The binder covers a largely hydrophobic surface of a bacterial ABC transporter permease. Target helices rich in leucine, isoleucine and phenylalanine form the middle of this surface, and loops at its edges offer backbone groups for hydrogen bonds. The binder is a 63-residue minibinder that lays two helices and a short tail across it.

Target sequence: MKKNFVICGIFGWCIEILWTAFEKFRRRDMKLIGNTSIWMFPIYGMASLFVPIYRFIKNANIVVRGFVYMLSIFTAEYITGYILKKRNMCPWDYSKAKYNINGLIRLDYAPLWFLVGLVFEKLVNTKN

Starting binder sequence: SLMKRMLLRIFRKSLRFFQRELRKAEEENRKHPSEETRMRVMANQIAVAAARILIAIVEYMDD

Folding the sequences together gives this model.
Amino acid sequence: MKKNFVICGIFGWCIEILWTAFEKFRRRDMKLIGNTSIWMFPIYGMASLFVPIYRFIKNANIVVRGFVYMLSIFTAEYITGYILKKRNMCPWDYSKAKYNINGLIRLDYAPLWFLVGLVFEKLVNTKN
Amino acid sequence: SLMKRMLLRIFRKSLRFFQRELRKAEEENRKHPSEETRMRVMANQIAVAAARILIAIVEYMDD
Repeated sequence: MKKNFVICGIFGWCIEILWTAFEKFRRRDMKLIGNTSIWMFPIYGMASLFVPIYRFIKNANIVVRGFVYMLSIFTAEYITGYILKKRNMCPWDYSKAKYNINGLIRLDYAPLWFLVGLVFEKLVNTKN
Repeated sequence: SLMKRMLLRIFRKSLRFFQRELRKAEEENRKHPSEETRMRVMANQIAVAAARILIAIVEYMDD
């Protein structure tokens, strides 16, 4: 659990840095400053919970598993974002996106979270 | 595995992209030293480091 928490936190942090830097490039902000928040580390680390989730659904096909992870990510994003938003500390705000819910989640990210969830499944179930 | 190979391909392409951008930022910082050009260099250094870390983690993943 502790090892997976750290690995998932680092993995998520690095992906977010690359993603935000690339978005700056796409928007012609050539400084390419990628960013993340210190709060995102434990939020990504929660993907270590995919170990017990996988144990429950391991016999399901990849589509069902990806869907379960997608829902888990939306749920975690909403709950953690709600808590942080109440303290004016939430590092993301989707309120300008067409398919957002309270600015905390974007429903158009469903395919992304589906794929991300399957990547984290593989990461946390890697045997050493 | 297909996932591991695709992730490595994606992250290695990202690494090469940001390494190229880093070289451009370093040249610009030499020509026009400023806080803005220094920050551009640092941003690309961070992106390169992030890409290298991601590659290492994916290589750790089971095949």

Every structure and binding effect here comes from computation, not measurement. Each mutant is made from, and compared with, the best design so far, called the parent. All changes are in the binder.

## Mutant 1: Glu27Lys

Glu27Lys reverses a charge on the binder's first helix, where the glutamate makes no lasting target contact. Probably, the change leaves the binder holding the target about as tightly in the model, and it is not kept. Lysine finds no steady partner either, which likely explains the indifference.

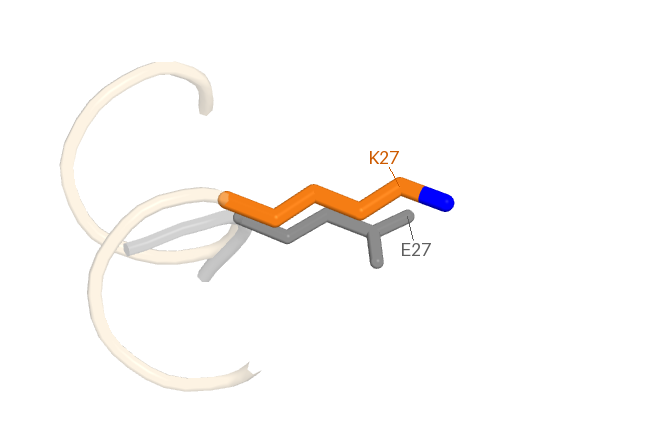
Glu27Lys, with the old side chain gray and the new one orange; target residues, blue in these close-ups, are too distant to appear. Here and below, any dashes link polar atoms that lie close in one sampled model; the text follows the consensus of the predictions, so the two can differ.

## Mutant 2: Phe17His

Phe17His replaces a first-helix ring that rests against target Phe25. Modeling suggests that the binder loses much of its affinity, and the parent stands. The mutant cannot be placed reliably on the target, so its contacts are unknown. Histidine is aromatic, but perhaps too small and polar for this patch.

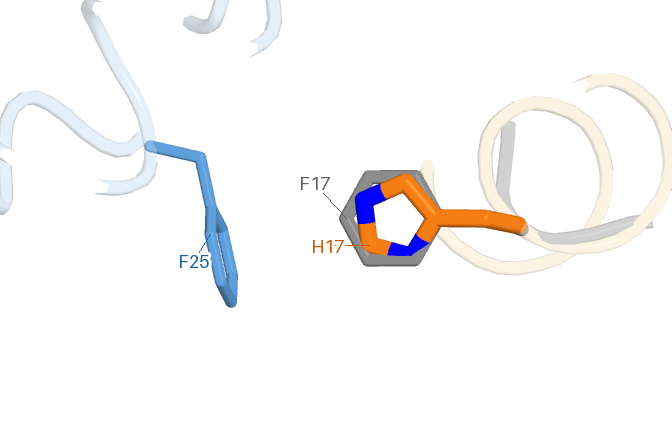
Phe17His overlaid on the parent's pose, beside target Phe25.

## Mutant 3: Glu36Asn+Ala51Phe+Asp62His

On the binder's second helix, Glu36 touches target Lys31 and Ala51 touches target Leu18. In the tail, Asp62 hydrogen-bonds to target Lys122, Thr126 and Lys127. Our model estimates that changing all three greatly diminishes binding, so they are dropped. No dependable complex emerges. Phenylalanine may crowd the alanine's space, or histidine may disturb the tail, but the effects cannot be separated.

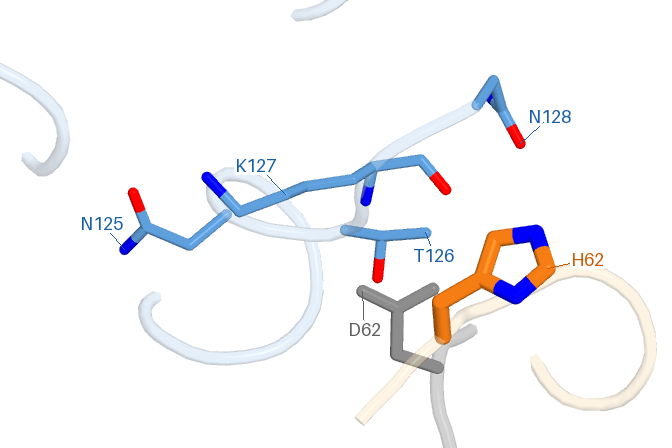
Asp62His on the parent's pose, with target Asn125, Thr126, Lys127 and Asn128.

## Mutant 4: Phe17Asn

Phe17Asn puts a small amide in place of the ring that meets target Phe25. The mutant is predicted to bind far less tightly than the parent and is discarded. Its placement is uncertain, but as with histidine, the loss of a broad hydrophobic face is a plausible cause.

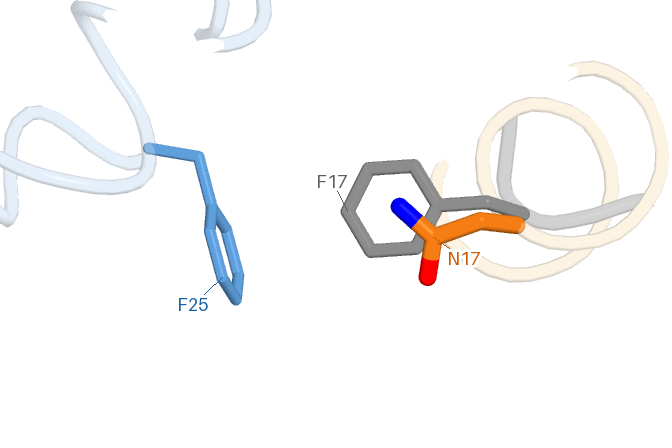
Phe17Asn on the parent's pose, next to target Phe25.

## Mutant 5: Val58Ile

Val58Ile enlarges a second-helix residue that only grazes target Phe11. Probably, the change leaves predicted binding about as tight, and the parent keeps valine. Isoleucine does reach target Phe11, and the binder's own Phe11 gains contact with target Leu18. Added contacts need not raise predicted affinity.

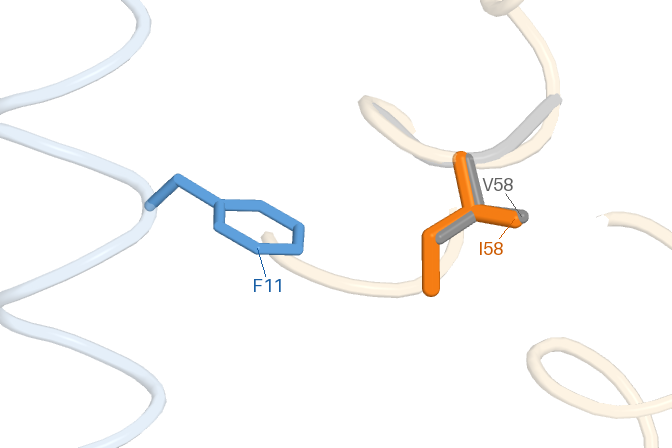
Val58Ile beside target Phe11.

## Mutant 6: Leu7Pro

Leu7Pro alters a first-helix leucine that lies against target Val119. Modeling suggests a large loss of affinity, so leucine stays. No trustworthy bound arrangement is found. Proline lacks the backbone NH needed for a helical hydrogen bond, so it may distort the helix while also removing a hydrophobic contact.

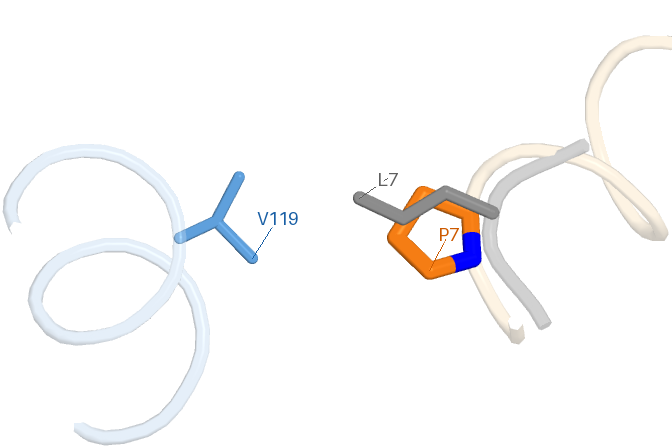
Leu7Pro on the parent's pose, near target Val119.

## Mutant 7: Asn44Leu

Asn44Leu changes a second-helix residue that lightly brushes Lys31 and Leu32 in a target loop. Our model estimates that it sharply diminishes binding, and it is rejected. The mutant has no reliable pose, and the faint original contacts do not explain so large an effect. Possibly the loop's backbone needs a polar neighbor.

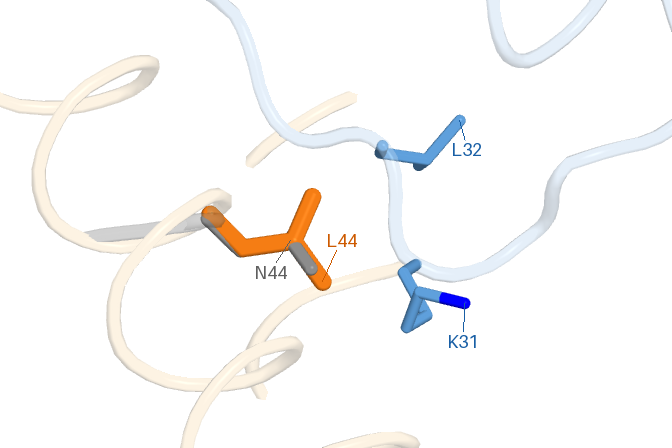
Asn44Leu on the parent's pose, with target Lys31 and Leu32.

## Mutant 8: Tyr60His+Asp62Glu+Asp63Glu

Binder Tyr60, ending the second helix, hydrogen-bonds to target Lys3 and touches target Ile7, Thr126 and Asn128. Both tail aspartates bond through their backbones to target Lys122, and Asp62 also holds target Thr126 and Lys127. The triple mutant is predicted to bind far less tightly than the parent, which remains. Its contacts cannot be assigned. A smaller ring or longer acidic side chains might fit this edge poorly.

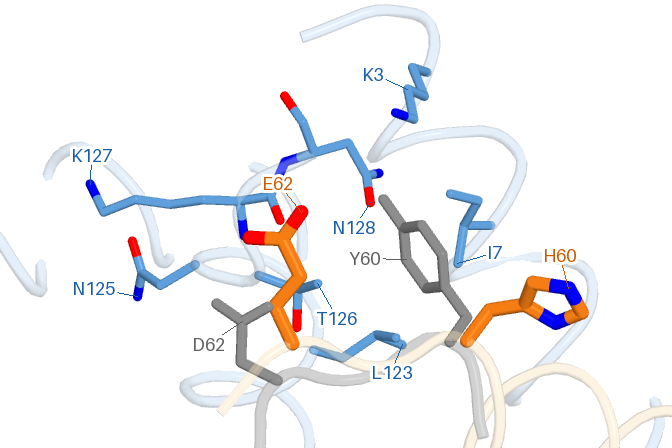
Tyr60His+Asp62Glu on the parent's pose, among target residues including Lys3, Ile7, Thr126 and Lys127.

## Mutant 9: Phe11Asn

Phe11Asn removes a first-helix ring that lies against the target's own Phe11. Probably, the change leaves the binder gripping far less tightly in the model, and it is set aside. No convincing complex results. Asparagine presumably cannot replace the nonpolar packing between two rings, and its amide is costly to bury.

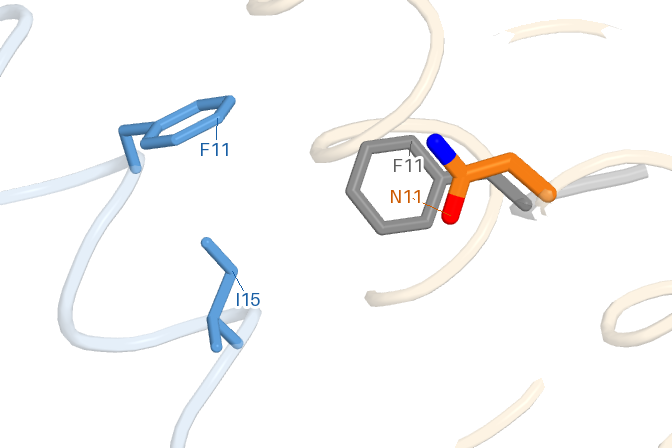
Binder Phe11Asn on the parent's pose, facing target Phe11 and Ile15.

## Mutant 10: Ser14Leu+Ala50Lys+Ala51Gly

These changes surround target Leu18. Binder Ser14 skims it from the first helix, while Ala50 and Ala51 press against it from the second, Ala50 also meeting target Cys14 and Ile17. Modeling suggests that affinity falls steeply, and none is kept. With no reliable structure, one suspect is a lysine charge forced among nonpolar groups, though glycine could also loosen the helix and leucine could crowd the site.

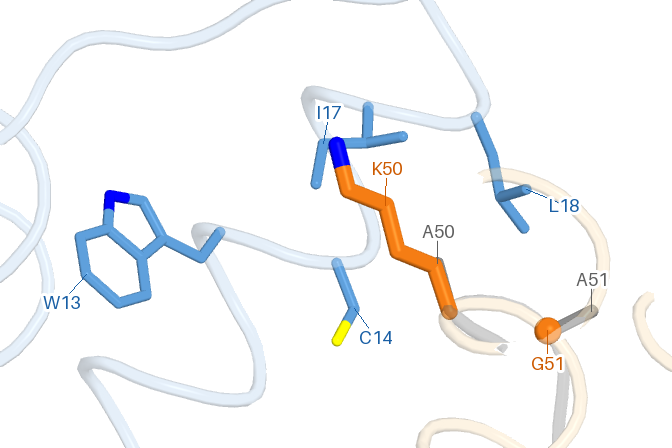
Ala50Lys+Ala51Gly on the parent's pose, with target Trp13, Cys14, Ile17 and Leu18.

## Mutant 11: Ala47Pro

Ala47Pro replaces a second-helix alanine that scarcely reaches target Ile17 and Leu18. Our model estimates that it boosts binding, and this mutant becomes the parent.

The proline sits against target Ala21. Binder Phe18 gains target Phe22 and Leu32, and binder Asn44 hydrogen-bonds to the backbone of target Met30, while binder Glu36 and Ala43 release target Lys31 and Ile33, respectively. Proline usually strains a helix, but here its ring may fill a gap or shift the helix into a better fit.

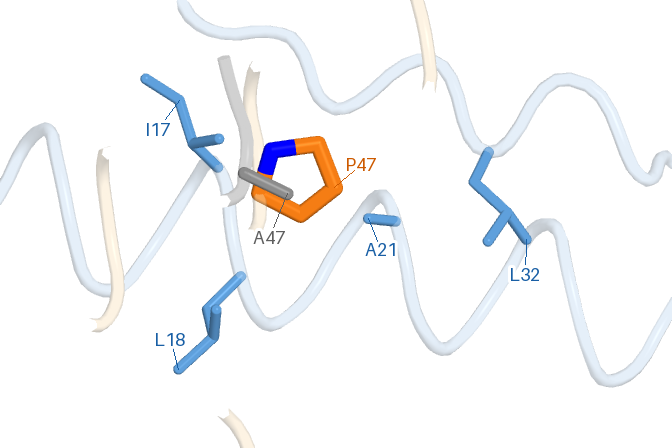
Ala47Pro with target Ile17, Leu18, Ala21 and Leu32.

## Mutant 12: Met6Ile+Glu21Gln+Ala43His

On the new parent's first helix, Met6 has no steady target partner and Glu21 touches target Leu32. On its second, Ala43 touches target Lys31. The triple mutant is predicted to bind about as tightly as the parent and is not adopted. Glutamine keeps target Leu32, histidine meets target Ile33, and isoleucine stays unengaged. Binder Arg40 loses target Met30, and binder Asn44 loses its bonds to the backbone of target Met30 and Lys31. Gains and losses may cancel.

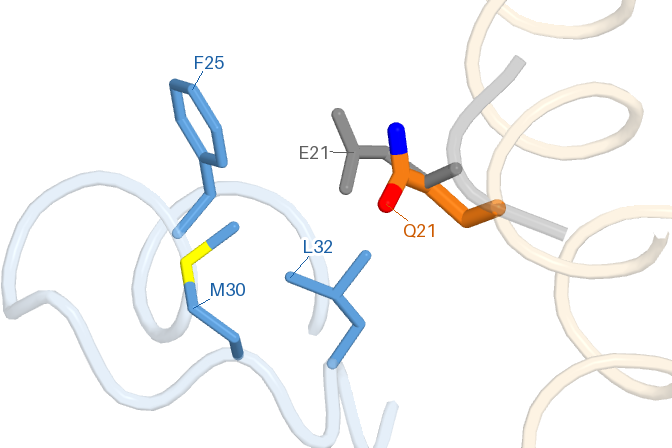
Glu21Gln with target Phe25, Met30 and Leu32.

## Mutant 13: Phe17Lys

Phe17Lys replaces a ring that now contacts both Phe22 and Phe25 of the target. Probably, the change leaves predicted binding much weaker, so phenylalanine stays. The bound position is unresolved. Histidine, asparagine and lysine are all more polar than phenylalanine, suggesting that this site wants hydrophobic bulk.

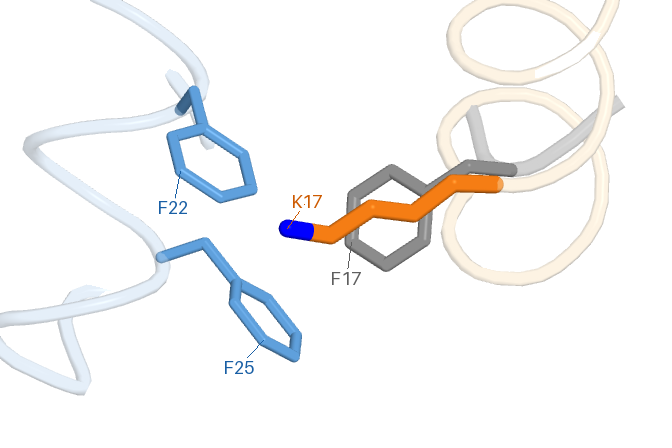
Phe17Lys on the parent's pose, beside target Phe22 and Phe25.

## Mutant 14: Arg40Asn+Ile46Leu+Tyr60His

Along the parent's second helix, Arg40 touches target Met30, Ile46 touches target Ile17, and Tyr60 touches target Thr126. Modeling suggests that changing them together costs much of the affinity, and the parent is retained. No new contacts can be trusted. Tyr60His also appears in mutant 8, making it a suspect, but it is never tested alone.

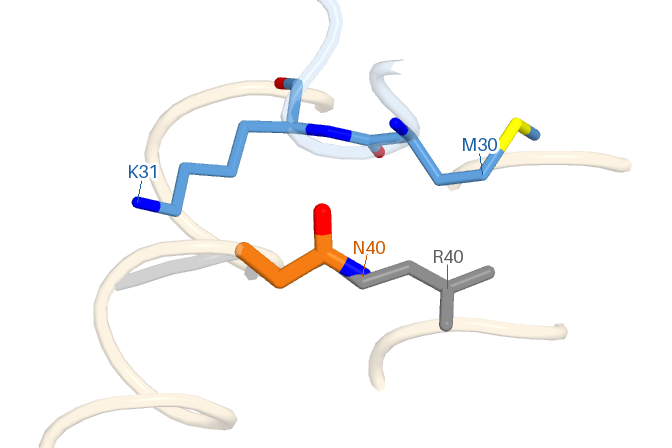
Arg40Asn on the parent's pose, near target Met30 and Lys31.

## Mutant 15: Leu54Ser

Leu54Ser shrinks a second-helix leucine nestled among target Phe11, Cys14, Ile15 and Leu18. Our model estimates that it strengthens binding, and it joins Ala47Pro in the parent.

Serine only grazes those residues, but binder Phe11, Ile57 and Val58 gain contacts with target Ile15, Ile10 and Phe11, respectively. Binder Arg40 and Asn44 lose their hold on target Met30. A polar residue is a surprising fit here, and its small size may let the neighboring hydrophobic residues settle closer.

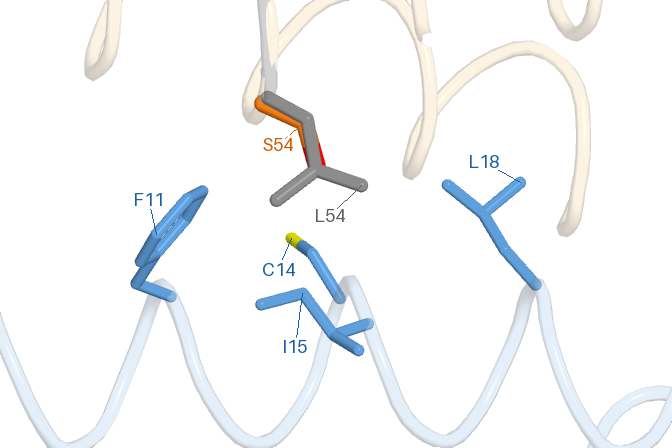
Leu54Ser with target Phe11, Cys14, Ile15 and Leu18.

## Mutant 16: Phe18Ile+Glu21Ala+Asp63Glu

On the binder's first helix, Phe18 contacts target Leu18, Ala21, Phe22 and Leu32, and Glu21 also meets target Leu32. In the tail, Asp63 now hardly reaches target Lys122. The triple mutant is predicted to bind more tightly than the parent, and all three changes are kept.

Binder Ile18 just brushes target Leu18 and Leu32, binder Ala21 retains target Leu32, and the backbone of binder Glu63 hydrogen-bonds to target Lys122. Binder Phe17 trades target Phe22 for Leu32, while binder Phe11 and Asn44 lose target Ile15 and Leu32, respectively. Smaller side chains may ease the fit, or the tail bond may help, but no change can be credited alone.

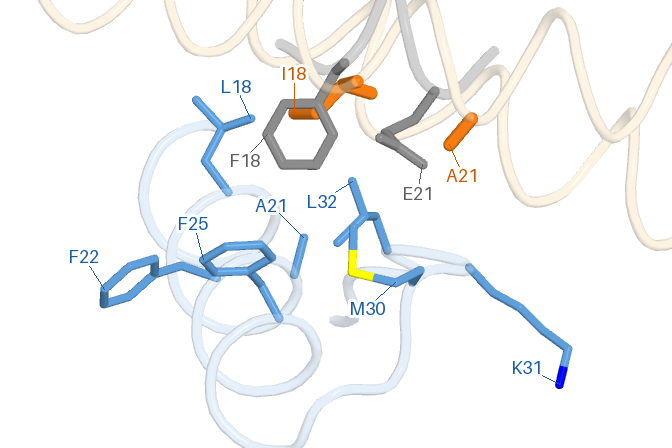
Phe18Ile+Glu21Ala among target residues including Leu18, Phe22, Phe25 and Leu32.

## What the target wants

Mutant 16 is the best design overall. It carries Phe18Ile+Glu21Ala+Ala47Pro+Leu54Ser+Asp63Glu, has a confidently modeled interface, and is predicted to bind far better than the starting binder.

Final binder sequence: SLMKRMLLRIFRKSLRFIQRALRKAEEENRKHPSEETRMRVMANQIPVAAARISIAIVEYMDE

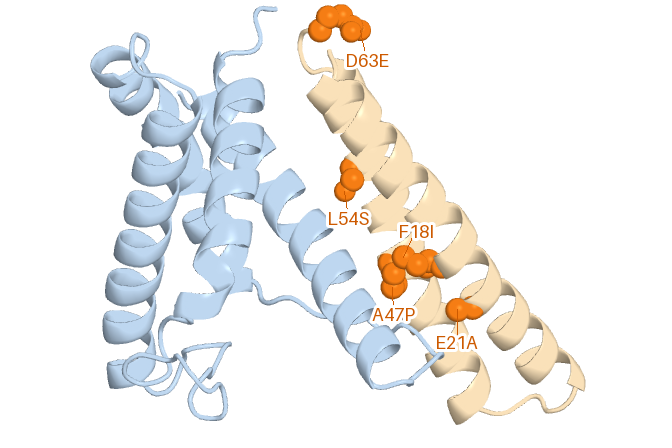
The final complex, with the target pale blue, the binder pale orange, and side chains that differ from the start as orange spheres.

The predictions favor large hydrophobic side chains on the binder's first helix: Leu7 against target Val119, Phe11 against target Phe11 and Leu18, and Phe17 against target Phe25, Met30 and Leu32. Positions 18 and 21 accept smaller residues, at least in the combination tried.

Where the second helix crosses target Cys14, Ile17 and Leu18, the predictions favor compact residues. Binder Pro47 and Ser54 each help as single changes, while Ala50 and Ala51 are tested only in groups. Binder Ile46, Ile53, Ile57, Val58 and Met61 supply the surrounding nonpolar packing.

At the edges, the favored design keeps binder Asn44 bonded to the backbone of target Lys31, binder Tyr60 against target Ile7, Leu123, Thr126 and Asn128, and an acidic tail that hydrogen-bonds, largely through its backbone, to target Lys122, Thr126 and Lys127.

The predictions argue against polar replacements at binder positions 11 and 17, proline at 7 and leucine at 44. Less certainly, because they come with other changes, they also disfavor lysine at 50, phenylalanine or glycine at 51, histidine at 60 and replacing Asp62.